Client: How does a nanobody grip a surface where charged side chains, small hydrophobic groups and strand backbone lie side by side? That is the problem at this site on a Tox-REase-7 domain-containing protein from Pseudomonas.

The target sequence, possibly a single domain, is: MKFDGIEDINGITLIDRKTALTTFDKQIQSVQRVSAALKQNPGVKAVFEFPNQKAADRATDILVEQNIRNISVRVAP

The starting nanobody is: QVQLQESGGGLVQAGGSLRLSCAASGNISRYLYMGWYRQAPGKEREFVAGIDNIDRTNYADSVKGRFTISRDNAKNTVYLQMNSLKPEDTAVYYCAVSRYADPSGKRAPDYWGQGTQVTVSS

Computed backbone of the complex, before any changes:
């Protein structure tokens, strides 16, 4: 999994810039692998970043549906 | 739907401390960001502090170093510890929730509490 940036607030925050998150099997598997890796590395956090609110809303719903609570979402045009 | 209930406001002397609490209830899981805003008489509502679902925090410059936001996931509660209070901190403080963080500050929160008064006397 590639990450597009690093922000350092009380540890390491990995930023993954995405156009969208979808329910395709490979994307879901990739997100689950990120979530699992974060559980093994408690000092590391991850944020998925999207260009608009529609993409971020959908991504948030997908993360909630997958019961992924250790990844956050933000909007950055 | 989400309900937000603030508590902990009151009257305090300058230099004192207060701790605000915001208990969230309802379908809260898809609101990843919680924050505090304040509005003084005659002024626009302004951002104070926010925290996301992975404990990343951000603060308005006017409160950095004096205020601390935290959360308790088990209680769905967010706290604002306010130290070294100044008269200019006098305001109604509102808890709010958003789907996610918006660093531009242009997106309004999705739900607001009813507010709690903080009054700092000199």
């Amino acid at each position: 999994m590639k990450f597009d940036g690093i922000e350092d607030i009380n540890g390491i925050t990995l930023i993954d810039r995405k156009t969208a998150l979808t329910t395709f099997d490979k994307q879901i598997q990739s997100v689950q692998r990120v979530s699992a890796a974060l559980k093994q590395n408690p000092g590391v956090k991850a944020v998925f970043e999207f260009p608009n609110q529609k993409a971020a809303d959908r991504a948030t719903d997908i993360l909630v549906e997958q019961n992924i609570r250790n990844i956050s979402v933000r909007v950055a045009p | 739907q989400v309900q937000l209930q603030e508590s902990g406001g009151g009257l305090v002397q300058a230099g004192g401390s207060l701790r605000l609490s915001c208990a969230a209830s309802g379908n809260i899981s898809r609101y990843l960001y919680m924050g505090w805003y304040r509005q003084a008489p005659g002024k626009e509502r302004e951002f104070v502090a926010g925290i996301d679902n992975i404990d990343r925090t951000n603060y308005a410059d006017s409160v950095k170093g004096r205020f601390t936001i935290s959360r308790d996931n088990a209680k769905n509660t967010v706290y604002l510890q306010m130290n070294s209070l100044k008269p200019e901190d006098t305001a109604v403080y509102y808890c709010a929730v958003s789907r996610y963080a918006d660093p531009s500050g242009k997106r309004a929160p999705d739900y607001w509490g009813q507010g709690t008064q903080v009054t700092v006397s000199s």

Consultant: All structures and effects here come from comparing predictions, and none is measured. Numbering runs sequentially along each chain, not by an antibody scheme. Each round alters the template, meaning the best design so far.

Client: What does A to H at position 101, in CDR3, do?

Consultant: It is computed to be favorable and joins the template. Alanine only grazes the target strand, whereas H101 forms backbone-to-backbone hydrogen bonds with target V73 and V75 and rests against R74. Nearby, binder P103 also meets R74, and binder D102 hydrogen-bonds to target Q53. Histidine may help seat the loop along the strand.

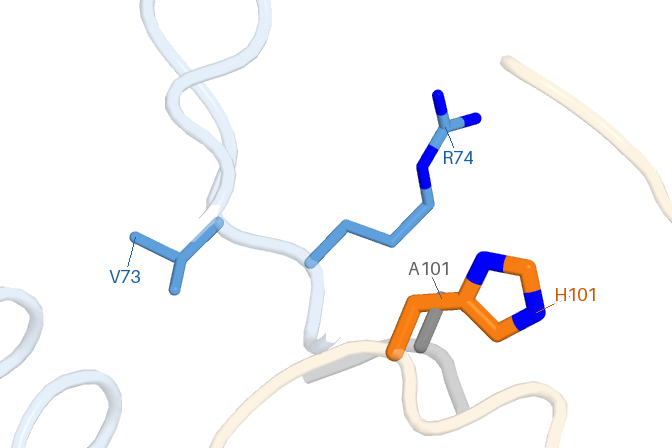
A to H at position 101, with the old side chain gray, the new one orange, and target V73 and R74 blue. Each close-up shows one of several predicted models, with close polar atoms joined by dashes; some don't hold up in repeat predictions, and the text doesn't count them.

Client: And R to Y at position 99?

Consultant: The predicted effect is strongly negative. In CDR3, R99 makes salt bridges with D57 and D61 on the target helix. With tyrosine, the nanobody cannot be placed reliably, probably because a neutral ring cannot replace that charge pairing.

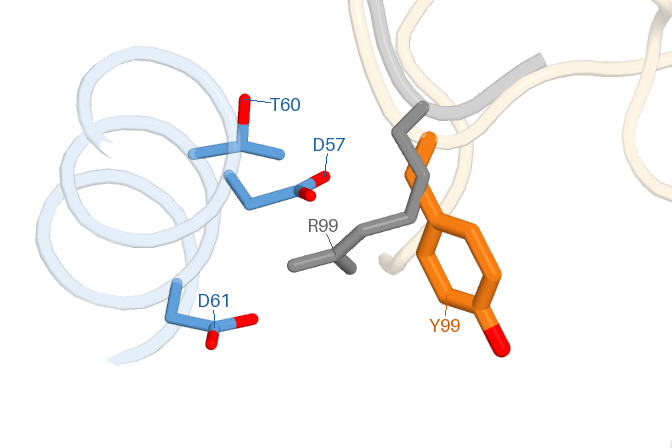
R to Y at position 99, overlaid on the earlier pose, with target D57, T60 and D61.

Client: What about R to D at position 56, in CDR2?

Consultant: The calculation disfavors it. R56 pairs with target E7 and lies against T13 and V47, although the target's positive R74 is close. The shorter, negative aspartate gives up those contacts and merely brushes target K45.

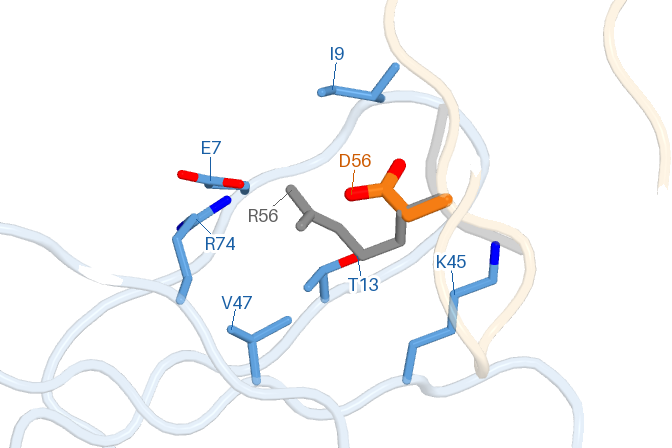
R to D at position 56, with target E7, T13, K45, V47 and R74.

Client: How does L to S at position 32 fare?

Consultant: It is computed to be unfavorable. This CDR1 leucine sits against target T60 and V73, spanning helix and strand. Serine keeps no stable contact, which suggests that the spot needs nonpolar bulk.

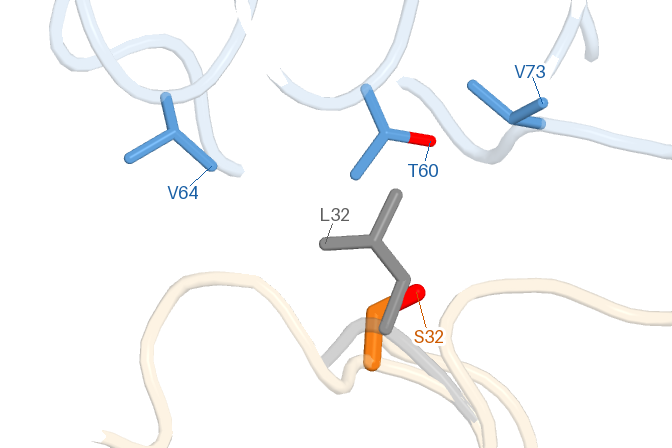
L to S at position 32, with target T60, V64 and V73.

Client: Suppose N to V at position 53 comes with R to P at position 56?

Consultant: The pair is strongly disfavored by the calculation. Binder N53 hydrogen-bonds to target S72 and the backbone of R69 and I71. Valine's side chain cannot do that, and proline removes the salt bridge to target E7. No dependable binding geometry emerges, and either swap could be responsible.

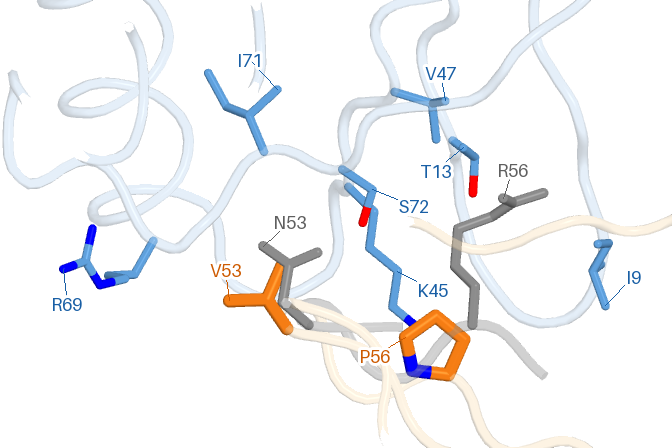
N to V at position 53 and R to P at position 56, with target T13, V47, R69, I71 and S72.

Client: And N to S at position 53 with H to Y at position 101?

Consultant: The predicted effect is strongly negative, and the nanobody's placement is uncertain. Serine may be too short for asparagine's hydrogen bonds, or tyrosine may fit poorly beside target R74. This round cannot separate the two.

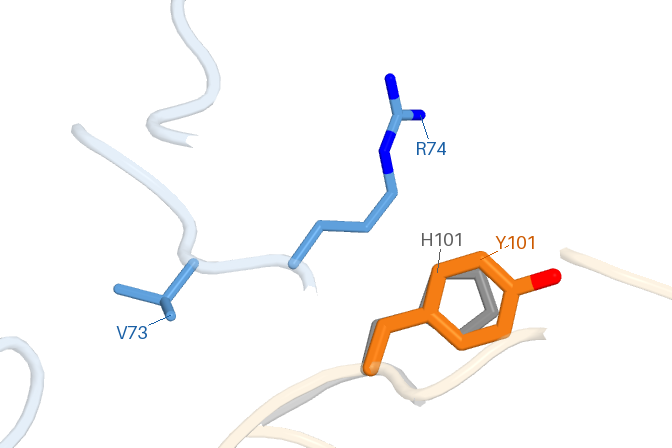
H to Y at position 101, with target V73 and R74.

Client: What happens with N to Y at position 58?

Consultant: This swap is favored by the calculation and carried forward. Neither residue at this CDR2 position holds a lasting target contact, and a few contacts elsewhere disappear, including the hydrogen bond from binder D52 to target S72. The contacts do not explain the gain.

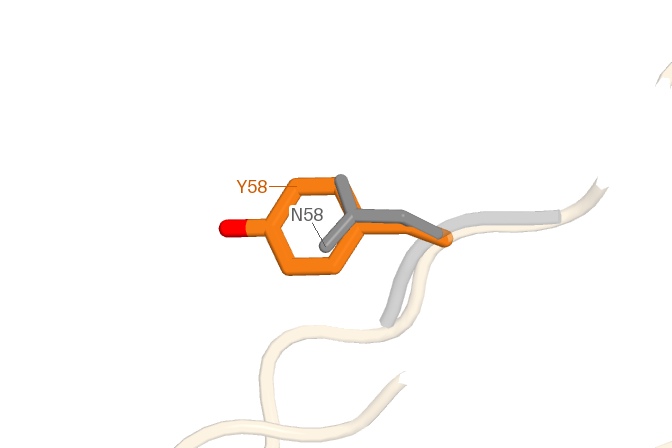
N to Y at position 58, with no target residue near enough to draw.

Client: What of K to R at position 106?

Consultant: The predicted effect is neutral, so lysine stays. It only skims target Q53 from CDR3, and arginine finds no steady partner.

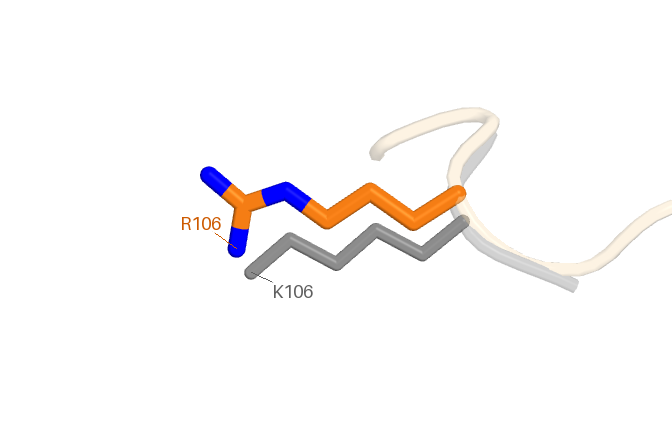
K to R at position 106, with no target residue near enough to draw.

Client: And D to G at position 55?

Consultant: It is computed to be neutral, leaving the template unchanged. Both residues make only glancing contact with target K45, so this CDR2 acid seems to contribute little.

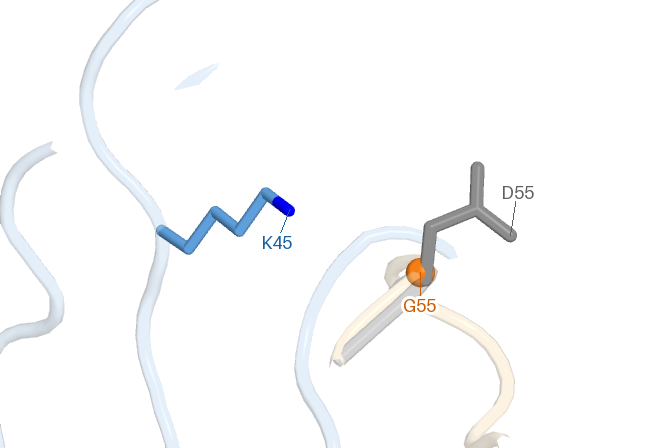
D to G at position 55, with target K45.

Client: How about H to F at position 101?

Consultant: That is computed to be strongly unfavorable. Phenylalanine keeps the backbone bond to target V73 but loses the one to V75, along with the contact with R74. A ring alone appears insufficient, and histidine's smaller size or polarity may matter.

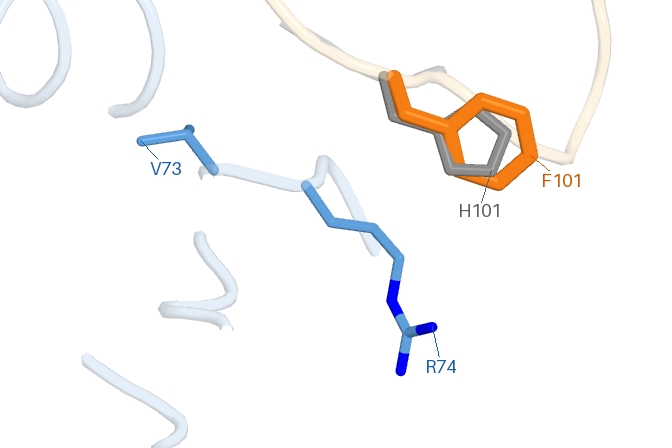
H to F at position 101, with target V73 and R74.

Client: What follows from S to D at position 29 with R to S at position 107?

Consultant: The predicted effect is positive, and both enter the template. In CDR1, position 29 goes from grazing target V64 to a salt bridge with R69. In CDR3, position 107 trades a salt bridge with target D57 and packing against Q53 for a hydrogen bond to Q53. Neither swap can be credited alone.

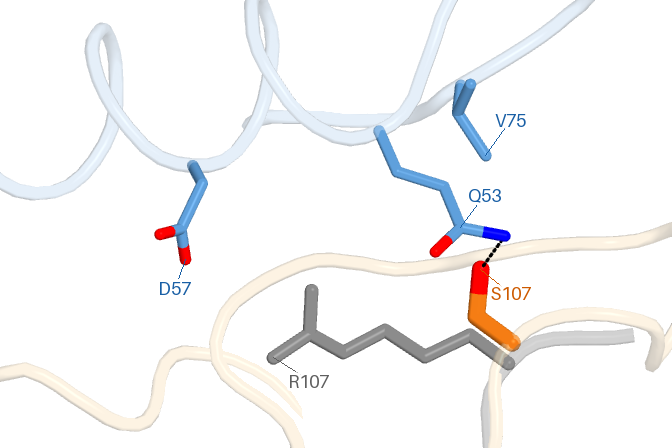
R to S at position 107, with target Q53, D57 and V75.

Client: And T to Q at position 57?

Consultant: The calculation is indifferent, so threonine remains. It brushes target N10 from CDR2, and the longer glutamine adds only a faint touch on I9.

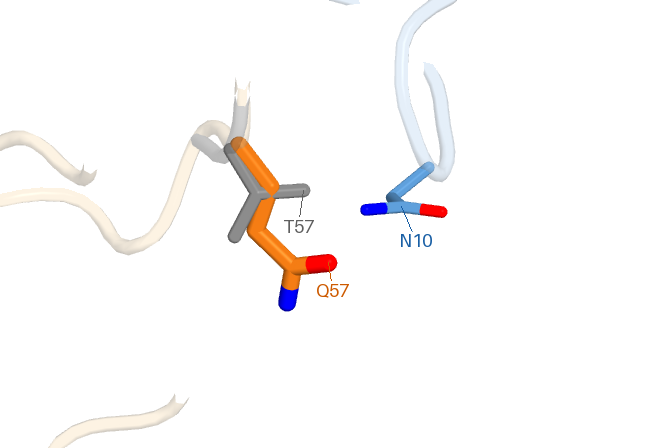
T to Q at position 57, with target N10.

Client: What does Y to N at position 100 do?

Consultant: Its predicted effect is negative. The CDR3 tyrosine nestles among target Q53, A56, D57, V73 and V75. Asparagine hydrogen-bonds to Q53 and D57 but loses V75, while binder R99 loses its salt bridge to D57. The new polar bonds apparently cannot replace the ring's broad packing.

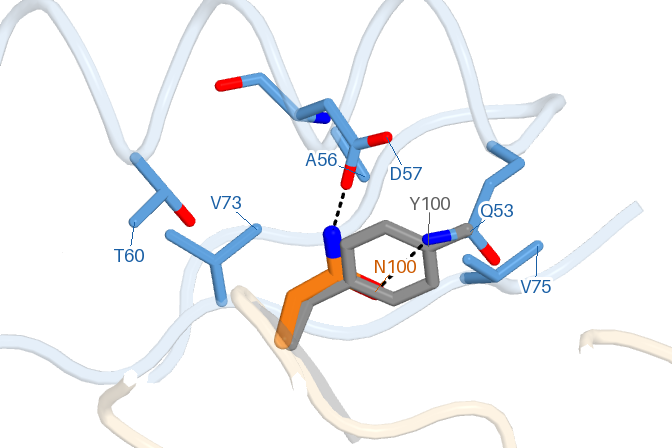
Y to N at position 100, with target Q53, A56, D57, V73 and V75.

Client: How about D to N at position 52 with T to A at position 57?

Consultant: Together they are strongly disfavored by the calculation. Their light contacts with target S72 and N10 persist, though binder R56 loses its packing with target V47, and binder D102 with target V75. A change in CDR2 shape is possible, but the contacts hardly explain so large an effect.

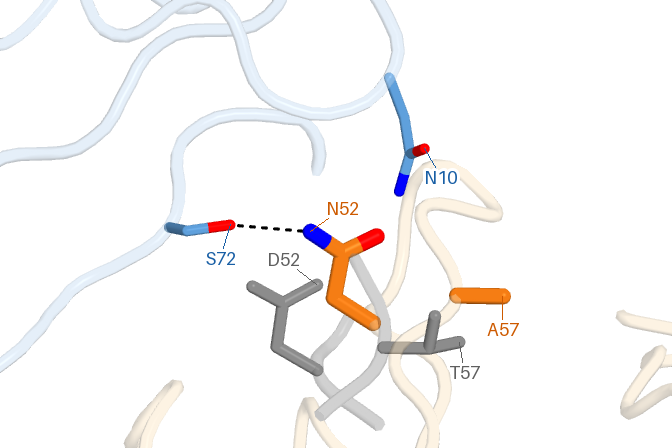
D to N at position 52 and T to A at position 57, with target N10 and S72.

Client: And R to D at position 30?

Consultant: It is computed to be strongly unfavorable. In the template, this CDR1 arginine forms salt bridges with target D61 and E65 and leans on V64. Aspartate yields no trustworthy placement, plausibly because those acids repel it.

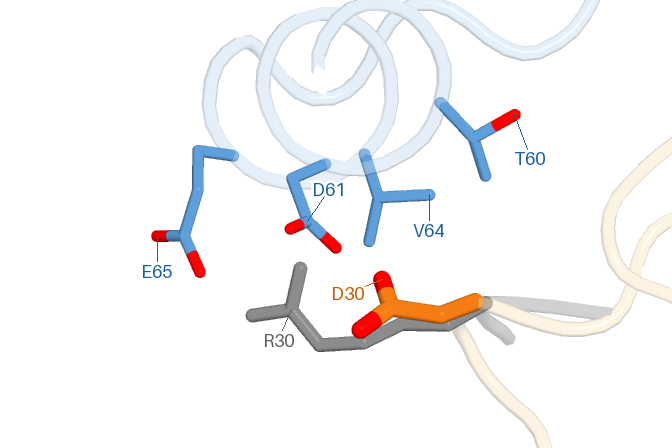
R to D at position 30, overlaid on the earlier pose, with target D61, V64 and E65.

Client: What about D to G at position 29?

Consultant: The predicted effect is neutral, and D29 stays. Glycine gives up the salt bridge to target R69 at no clear cost, so that bridge looks dispensable. This hints, without proof, that binder S107 matters more in their joint gain.

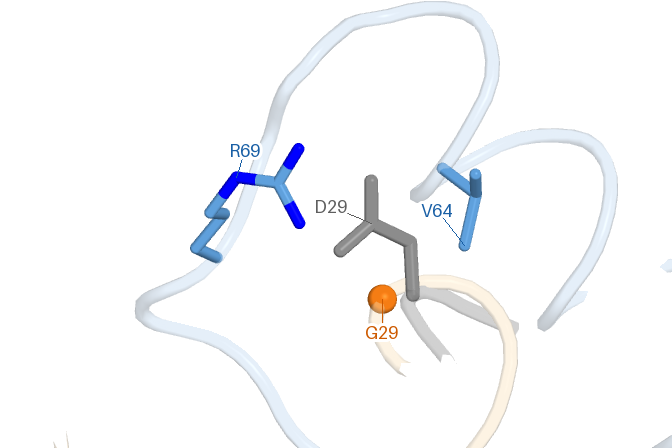
D to G at position 29, with target V64 and R69.

Client: And K to G at position 106 with S to D at position 107?

Consultant: The calculation disfavors the pair. Neither new residue holds on to the target, so the hydrogen bond to Q53 goes, and binder D102 slips off target V75. An acid near target D57 or a looser loop could each contribute.

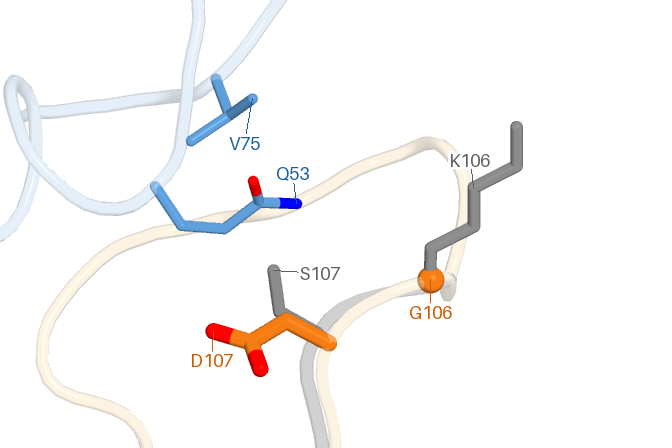
K to G at position 106 and S to D at position 107, with target Q53 and V75.

Client: Which design comes out best overall?

Consultant: It combines S to D at position 29, N to Y at position 58, A to H at position 101 and R to S at position 107. The calculation strongly favors it over the start, and its interface is predicted with confidence.

Its sequence is: QVQLQESGGGLVQAGGSLRLSCAASGNIDRYLYMGWYRQAPGKEREFVAGIDNIDRTYYADSVKGRFTISRDNAKNTVYLQMNSLKPEDTAVYYCAVSRYHDPSGKSAPDYWGQGTQVTVSS

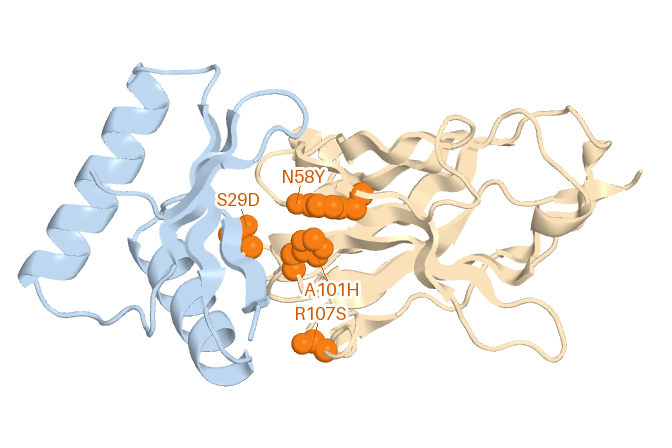
The final complex, with the target pale blue, the binder pale orange, and side chains that differ from the start as orange spheres.

Client: So what does this target want from a binder?

Consultant: The predictions favor arginines at binder positions 30 and 99 facing the acidic helix, and another at 56 reaching target E7. Between helix and strand, they favor leucine's nonpolar bulk at 32 and tyrosine's broad ring at 100, with histidine at 101 where the backbones pair. Asparagine at 53 and serine at 107 supply modelled hydrogen bonds, though their support comes only from paired swaps. Tyrosine at 58 is favored for reasons that remain unclear.

They argue against acids at 30 or 56, tyrosine at 99, small polar residues at 32 or 100, phenylalanine at 101, and asparagine at 52 combined with alanine at 57. Positions 29, 55, 57 and 106 appear to tolerate the single swaps tried there.